# A nanobody against an ImmA/IrrE family metallo-endopeptidase

The target is an ImmA/IrrE family metallo-endopeptidase from Eubacteriales, or possibly one domain of it.

Target sequence: MNSDVTIIQSRFHYTEKAYVPNTSNIVVIIDELIKLMEPYFHKQAPTFRLINDIRFEHPETASTYDKIHICCMDTSWSQIAYQFSHEFCHLLIGNPVPQKMRWFEESICELSSLFFMEQLAIVWAKSGILGHPEYAGSFISYCDNRMNSVSNLQNLLDVSDPSSNIWVHAVSECYDRNFNLQIAKLLLPIFRKYPALWETVPLLSRLPEDERSLTRYLSYWSILSGESFRQPFVELAETLHCSI

Starting nanobody, 125 residues: QVQLVESGGGSVQAGGSLRLSCAASGYTLGTYYVGWFRQAPGKEREGVAALFWSIDKIYYADSVKGRFTVSLDNAKNTVYLQMNSLKPEDTALYYCAALKGDGGGGGNPDELYYWGQGTQVTVSA

Co-folded model of the target and the binder:
Amino acid sequence: MNSDVTIIQSRFHYTEKAYVPNTSNIVVIIDELIKLMEPYFHKQAPTFRLINDIRFEHPETASTYDKIHICCMDTSWSQIAYQFSHEFCHLLIGNPVPQKMRWFEESICELSSLFFMEQLAIVWAKSGILGHPEYAGSFISYCDNRMNSVSNLQNLLDVSDPSSNIWVHAVSECYDRNFNLQIAKLLLPIFRKYPALWETVPLLSRLPEDERSLTRYLSYWSILSGESFRQPFVELAETLHCSI
Amino acid sequence: QVQLVESGGGSVQAGGSLRLSCAASGYTLGTYYVGWFRQAPGKEREGVAALFWSIDKIYYADSVKGRFTVSLDNAKNTVYLQMNSLKPEDTALYYCAALKGDGGGGGNPDELYYWGQGTQVTVSA
């Protein structure tokens, strides 16, 4: 079959760029993730287009914030969930993040995949979605494999120092996927402890363009988020070697 | 070859207890994901308990939470499902499944897990 397949949902319009059997399974997974993620962010995304094409080199959220690209086989349910959770996090932020913090946005979006696949696994285990309640284990294993594919960041990494090679690298190479995943691994325990932090993530787009250090950005993010988030932000900052 | 064998099923009056076992050979049960599942006649298979060893979490279906508990005996390579306060609606064929070491990402979902043959539990009113 040479035609595109299109499925219209209330929340998104799905297009498959090559014939793939069981495209309805992809839509079910995406619906579950939207239902799962939006409450954490306290935000509803506008209607968007979702395009799946296995020929794409990588997934992407359009700079217009109305389209997501993924590149998955229809049987790769964990890969679908991982890619979509990352890209949907960009969409839920919904506005450009300051250039010096683009690497941090990418890291938070990697974290979104790790965190929400854990939550998806829990829901899946209880409900038997798509008739395969056992698949819950596969979401966790996929994340474990991703996290094990990169080394842990050590206390010697100094992303908090604006003169450091690590900070300069982060700012100039915001799409270093291994680095972004290393940061996501470091933050995952904090977001597990304080899942309310997800509602503050869209505020990343309201940070000033030109702060001088990560510490300054995190302080501003904490202030924007409000006093009730002070303790979570102190712990988050300490994890990144920042004192706020 | 990997084998999962369930045992401990039987008939019991409502309010009673049973302990199911899932013994494995050729596979170490405390390594990856293990789950308990059940299927009643005319119904779809449903999850009962999910054991996510890598994140040190165990989750129970809402219908069994507080009544069922799981445990692992590493020396016997056996996972147990202790079922207390049994109800007629708990009547089902109970299975265990374990994730193959490959973990995920792709492939037919039916081929990602080892399954036992099941053990019948019947709860009379």

The site is mostly helical. Target A121, I122, A125, A136 and I140 offer a nonpolar surface, while the stretch from H132 to N145 also presents rings, polar side chains and backbone groups.

At the start, binder CDR2 lies on the nonpolar surface, CDR3 gathers around target Y135, and framework residues F37 and W115 meet target E134. Numbering is sequential along each chain, not an antibody scheme, and residues below belong to the binder unless marked as the target's. All structures and binding changes are computed, and none is confirmed by measurement.

## Round 1: D110F

The predicted verdict on D110F is detrimental relative to the incumbent, the best design so far. In CDR3, D110 only grazes target H132, whereas phenylalanine packs against it, and F52 gains target A125. These added contacts do not explain the setback. The starting design stays.

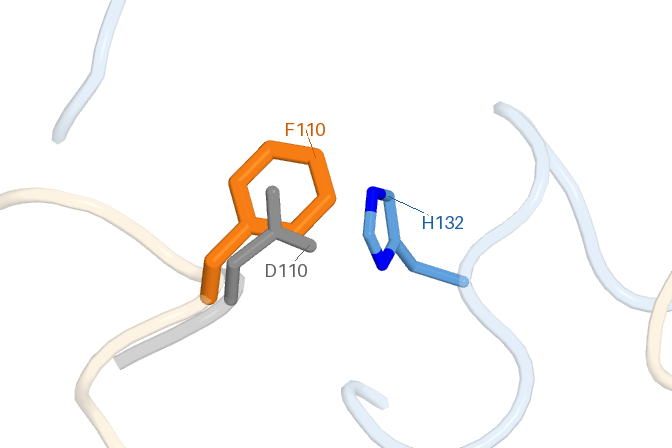
D110F beside target H132, with the old side chain gray, the new one orange and the target's residues blue. Each close-up shows one of several predicted models, with close polar atoms joined by dashes; the discussion ignores those that don't recur across predictions.

## Round 2: L29F/G101D

With L29F/G101D, binding is expected to be on par with the incumbent. Neither position 29 in CDR1 nor position 101 in CDR3 holds a lasting target contact, before or after. I55 picks up target E118 without evident benefit, and the pair is not kept.

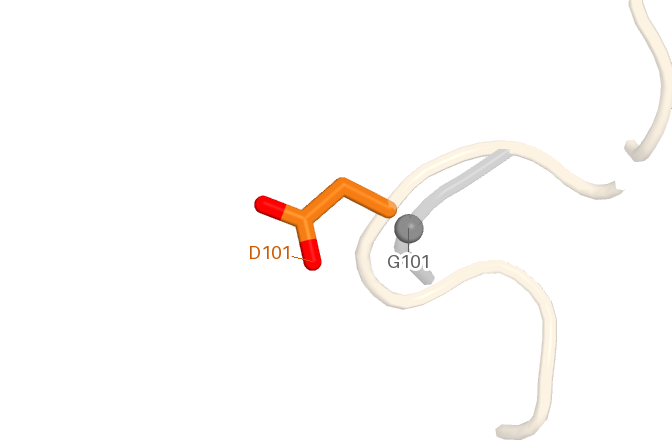
G101D, with no target residue near enough to draw.

## Round 3: L99P/L112P

L99P/L112P is predicted to disfavor complex formation strongly. In the incumbent's CDR3, L99 brushes target G137, S138 and S141, and L112 rests on target Y135. The variant cannot be placed reliably and is dropped. Proline restricts the backbone and removes an amide hydrogen, so either edit might distort the loop.

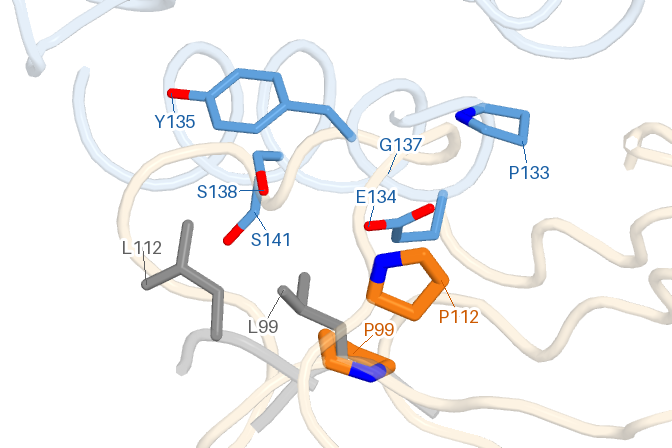
L99P/L112P laid onto the incumbent's pose, with target P133, E134, Y135, G137, S138 and S141.

## Round 4: F52I/G106Y

For modelled binding, F52I/G106Y is severely detrimental. F52 in CDR2 lies against target A121, A136 and I140, while G106 in CDR3 skims target T75 and S76. No dependable bound arrangement emerges, and this round cannot separate the loss of one ring from the addition of another. The incumbent stands.

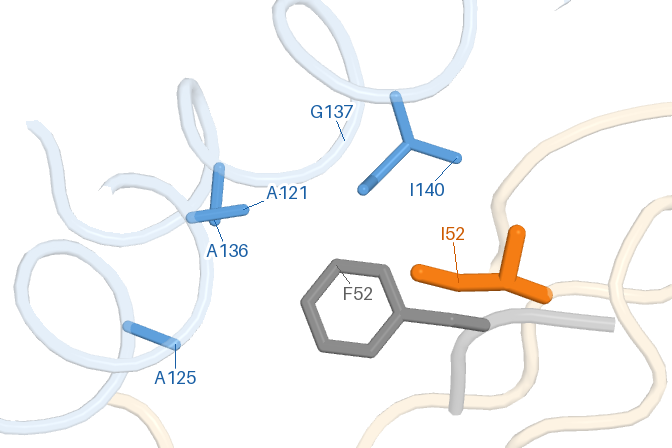
F52I with target A121, A125, A136, G137 and I140.

## Round 5: F52V/Y59H/Y113F

The computed verdict on F52V/Y59H/Y113F is detrimental. In CDR2, V52 loses the ring's nonpolar contacts, H59 barely reaches target I122, and I55 leaves target I140. In CDR3, F113 still packs against target E134 and Y135 but lacks the tyrosine's hydrogen bonds to target E134 and S138.

D62 gains a salt bridge to target K126, and D102 a backbone hydrogen bond to target N145. These apparently fail to offset the losses, and the edits are discarded.

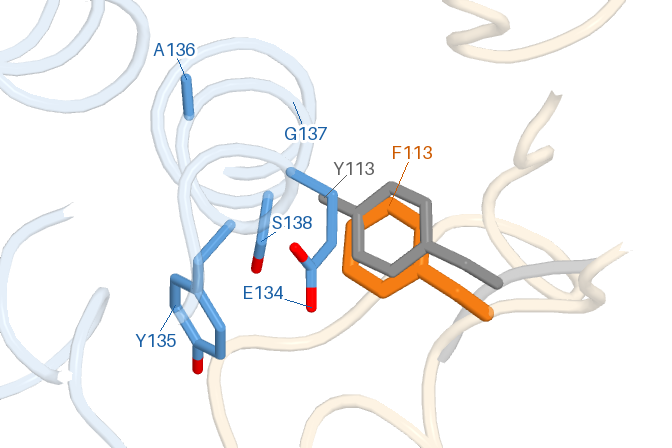
Y113F with target E134 through S138.

## Round 6: Y59L

The Y59L binder is predicted to hold about as tightly as the incumbent. Leucine retains the tyrosine's packing against target I122, and K57 joins it there. An aliphatic side chain seems adequate for this contact, but the incumbent keeps Y59.

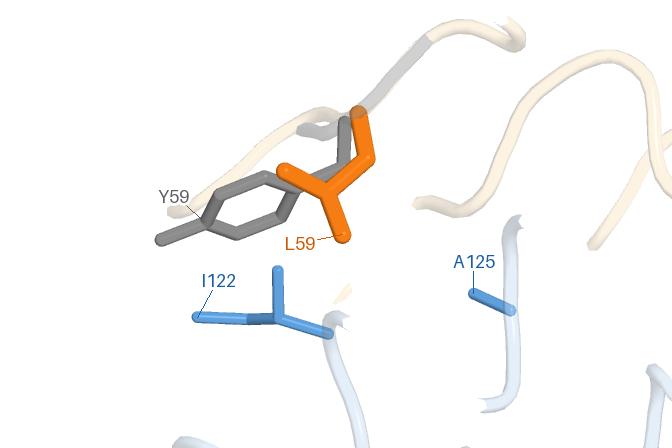
Y59L with target I122 and A125.

## Round 7: F52I

F52I is expected to disfavor complex formation strongly. Replacing the ring that covers target A121, A136 and I140 is enough by itself to leave no credible docking. Isoleucine is also hydrophobic, so the reach and flat shape of phenylalanine probably matter. F52 stays.

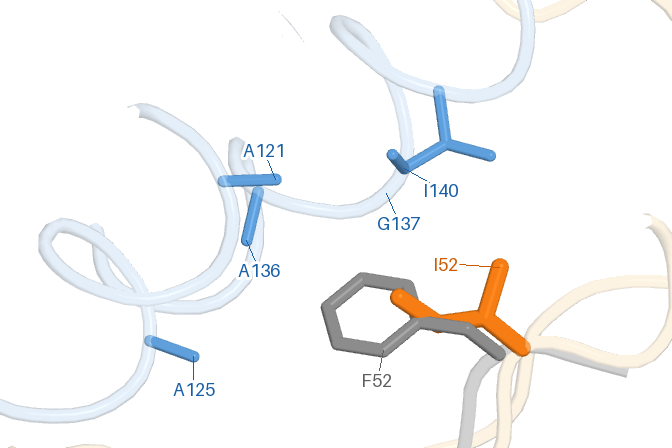
F52I beside target A121, A125, A136, G137 and I140.

## Round 8: S54L/K57R/G106L

For predicted binding, S54L/K57R/G106L is beneficial. Position 54 in CDR2 trades a hydrogen bond to target D144 for packing across target I140, S141 and D144. Position 57 has no persistent contact either way, and L106 gives up the glycine's faint touch on target T75 and S76. P109 shifts from target H132 to T75, and Y113 adds a hydrogen bond to the backbone of target Y135.

Broader coverage of the helix by L54 is a plausible cause, though no edit is isolated. All three enter the new incumbent.

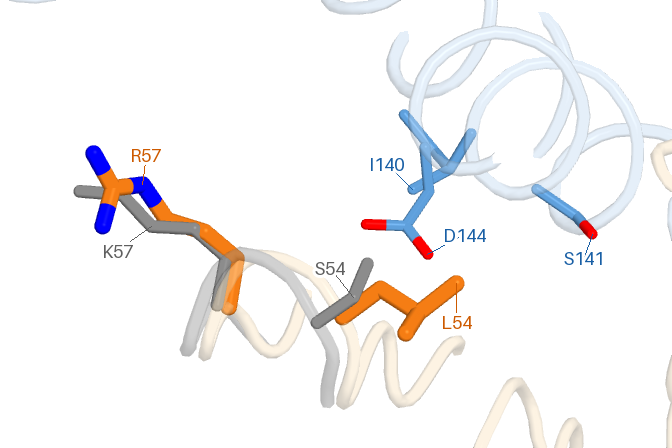
S54L/K57R with target I140, S141 and D144.

## Round 9: Y32K

The predicted verdict on Y32K is inconsequential. Y32 in CDR1 has no stable target partner, and lysine only brushes target S141 and N145. Such glancing contact presumably adds little, and the edit is not adopted in this round.

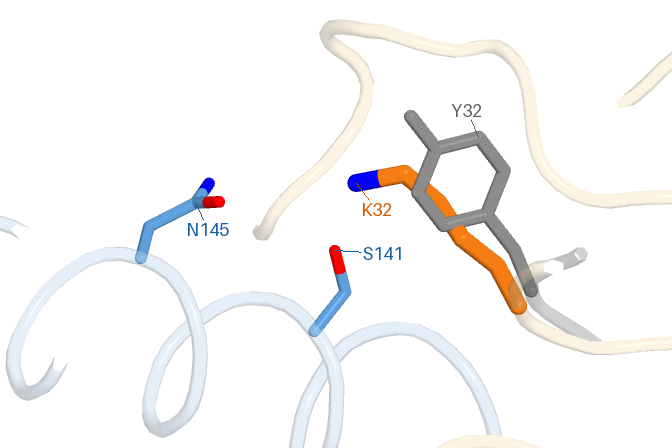
Y32K with target S141 and N145.

## Round 10: Y33F/F52L/Y113D

With Y33F/F52L/Y113D, binding is expected to be far looser than the incumbent's. All three original rings engage the target: Y33 in CDR1 at target E134 and G137, F52 on the nonpolar surface, and Y113 at target E134, Y135 and S138. The variant has no trustworthy placement and is dropped. Aspartate near target E134 could add repulsion to lost packing, but the blame cannot be apportioned.

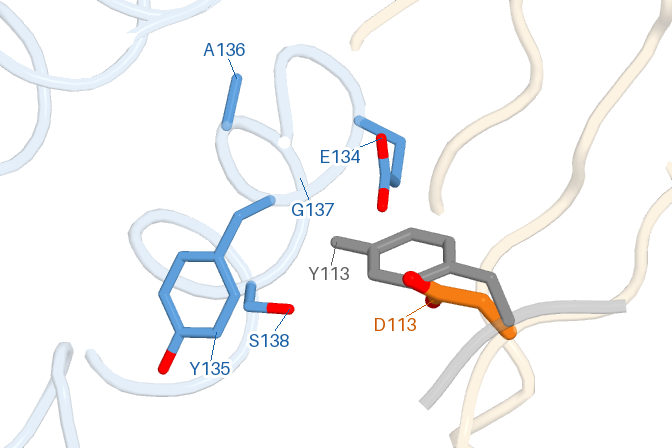
Y113D laid onto the incumbent's pose, with target E134 through S138.

## Round 11: W53L

W53L is predicted to favor complex formation. Neither side chain at this CDR2 position steadily touches the target. Nearby, however, F52 gains target I122, while Y59 moves from target I122 to A125. The effect seems indirect, perhaps because a smaller residue lets the loop settle differently. The incumbent now carries L53.

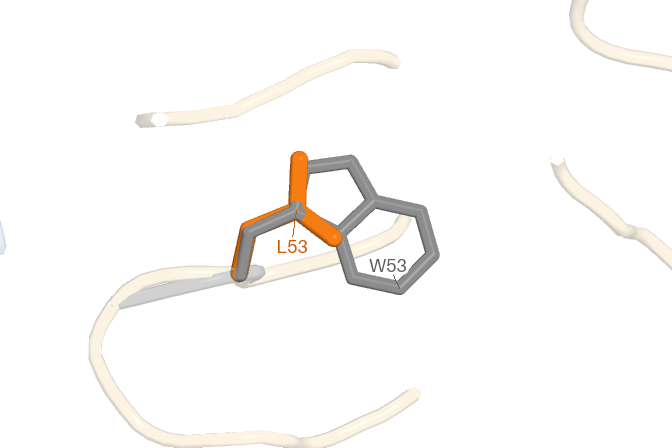
W53L, with no target residue near enough to draw.

## Round 12: F52I/L99M

For computed binding, F52I/L99M is severely detrimental. The incumbent's F52 spans target A121, I122, A136, G137 and I140, whereas L99 makes only light contact around target S138. Again no reliable complex appears. F52I has this effect alone in round 7, making it the likelier cause. Neither edit is kept.

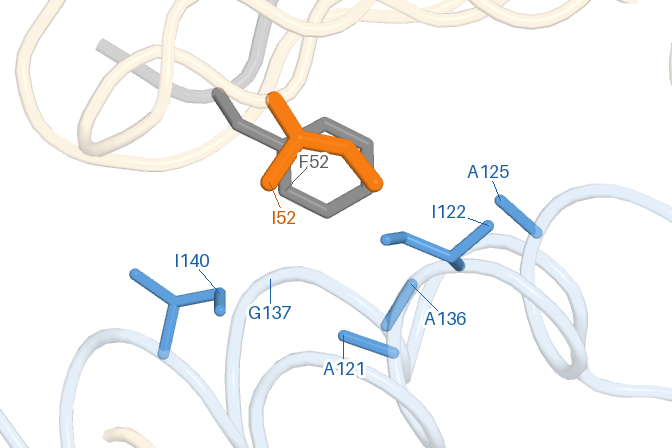
F52I with target A121, I122, A125, A136, G137 and I140.

## Round 13: Y32K/G101D

The predicted verdict on Y32K/G101D is beneficial. Y32 grazes target S141, K32 grazes target N145 as well, and position 101 remains without a steady partner. The main gains are CDR3 backbone hydrogen bonds: G103 to target S138, G104 to target N145, and L106 to target S76. G105 loses its backbone bond to target Y135, and Y33 its packing against target E134.

On earlier incumbents, Y32K alone and G101D with L29F are neutral. The two may cooperate to reshape CDR3, or may depend on the edits adopted since. Both join the incumbent.

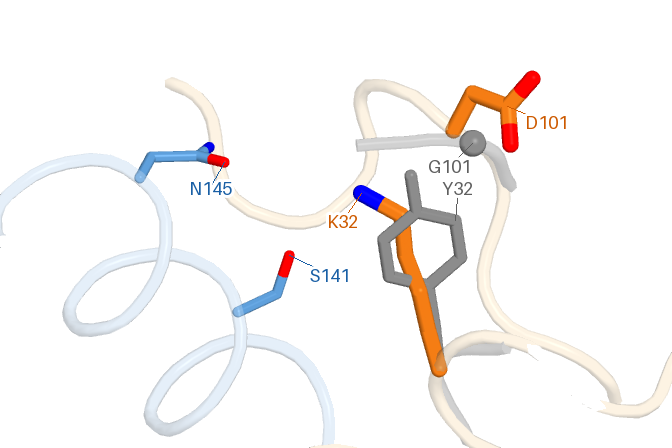
Y32K/G101D with target S141 and N145.

## Round 14: P109V

The P109V binder is expected to be on par with the incumbent. Valine preserves CDR3 packing against target W77 and Y135 and exchanges target T75 for H132. Hydrogen bonds from G104 to target N145 and from D110 to target H132 disappear without a clear net cost. Either compact nonpolar residue seems to serve, and P109 stays.

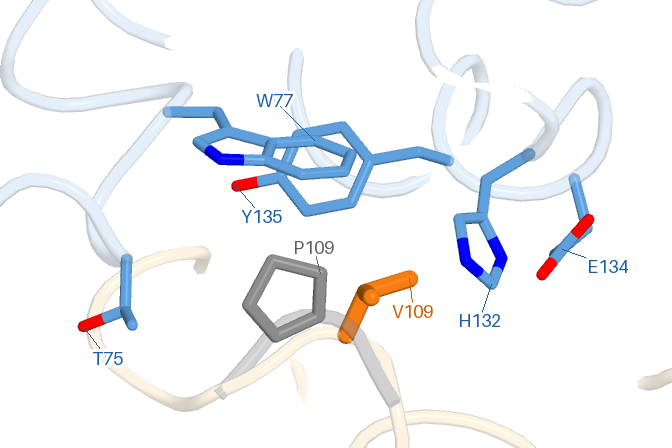
P109V with target T75, W77, H132, E134 and Y135.

## Round 15: Y59R/G107Y

Y59R/G107Y is predicted to disfavor complex formation. Y59 lies against target A125 and K126, whereas arginine meets target I122. In CDR3, Y107 adds only a light touch on target Y135 to the glycine's on target T75. F52 and I55 gain packing, but the backbone bonds acquired in round 13 vanish.

A positive charge near target K126 or reduced loop flexibility could be responsible. Neither edit is retained.

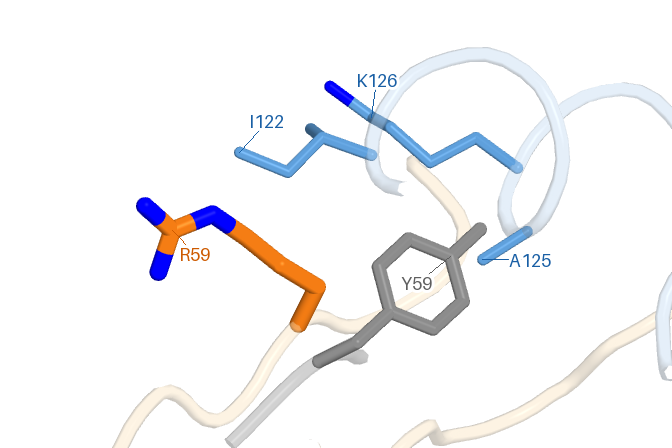
Y59R with target I122, A125 and K126.

## The final design and what the site asks for

The best design is the round 13 incumbent, carrying Y32K/W53L/S54L/K57R/G101D/G106L. It is predicted to bind far better than the start, with a confidently modelled interface.

Final sequence: QVQLVESGGGSVQAGGSLRLSCAASGYTLGTKYVGWFRQAPGKEREGVAALFLLIDRIYYADSVKGRFTVSLDNAKNTVYLQMNSLKPEDTALYYCAALKDDGGGLGNPDELYYWGQGTQVTVSA

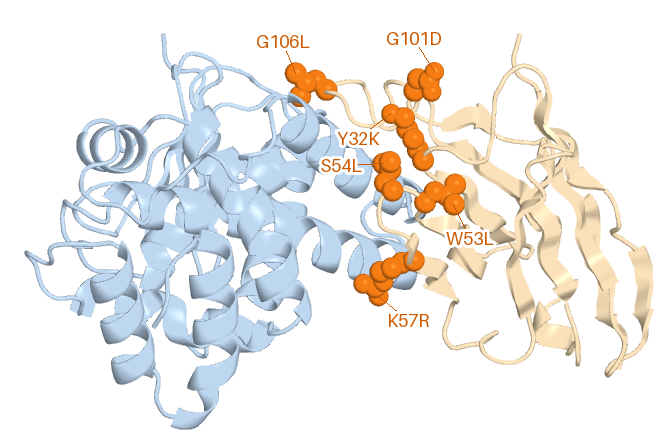
The whole final complex, with the target pale blue, the binder pale orange and side chains that differ from the start as orange spheres.

The predictions favor phenylalanine at 52, against target I122, A136 and I140, supported by nonpolar L54 and I55 and by leucine rather than tryptophan at 53. They also appear to favor tyrosine at 113, which combines packing on target E134 and Y135 with hydrogen bonding to target S138, although it is never edited alone. Framework F37 and W115, left untested, flank target E134.

In the favored CDR3, P109 and L112 cover target Y135, and a glycine-rich stretch offers its backbone to target S76, S138 and N145, an arrangement that accompanies K32 with D101. There is some latitude, since position 109 accepts valine and position 59 accepts leucine in the starting design.

The predictions argue most clearly against smaller aliphatic residues at 52, and also against phenylalanine at 110. On the weaker evidence of combined edits, they discourage prolines at 99 and 112, the pair Y59R/G107Y, and giving up the tyrosine at 113.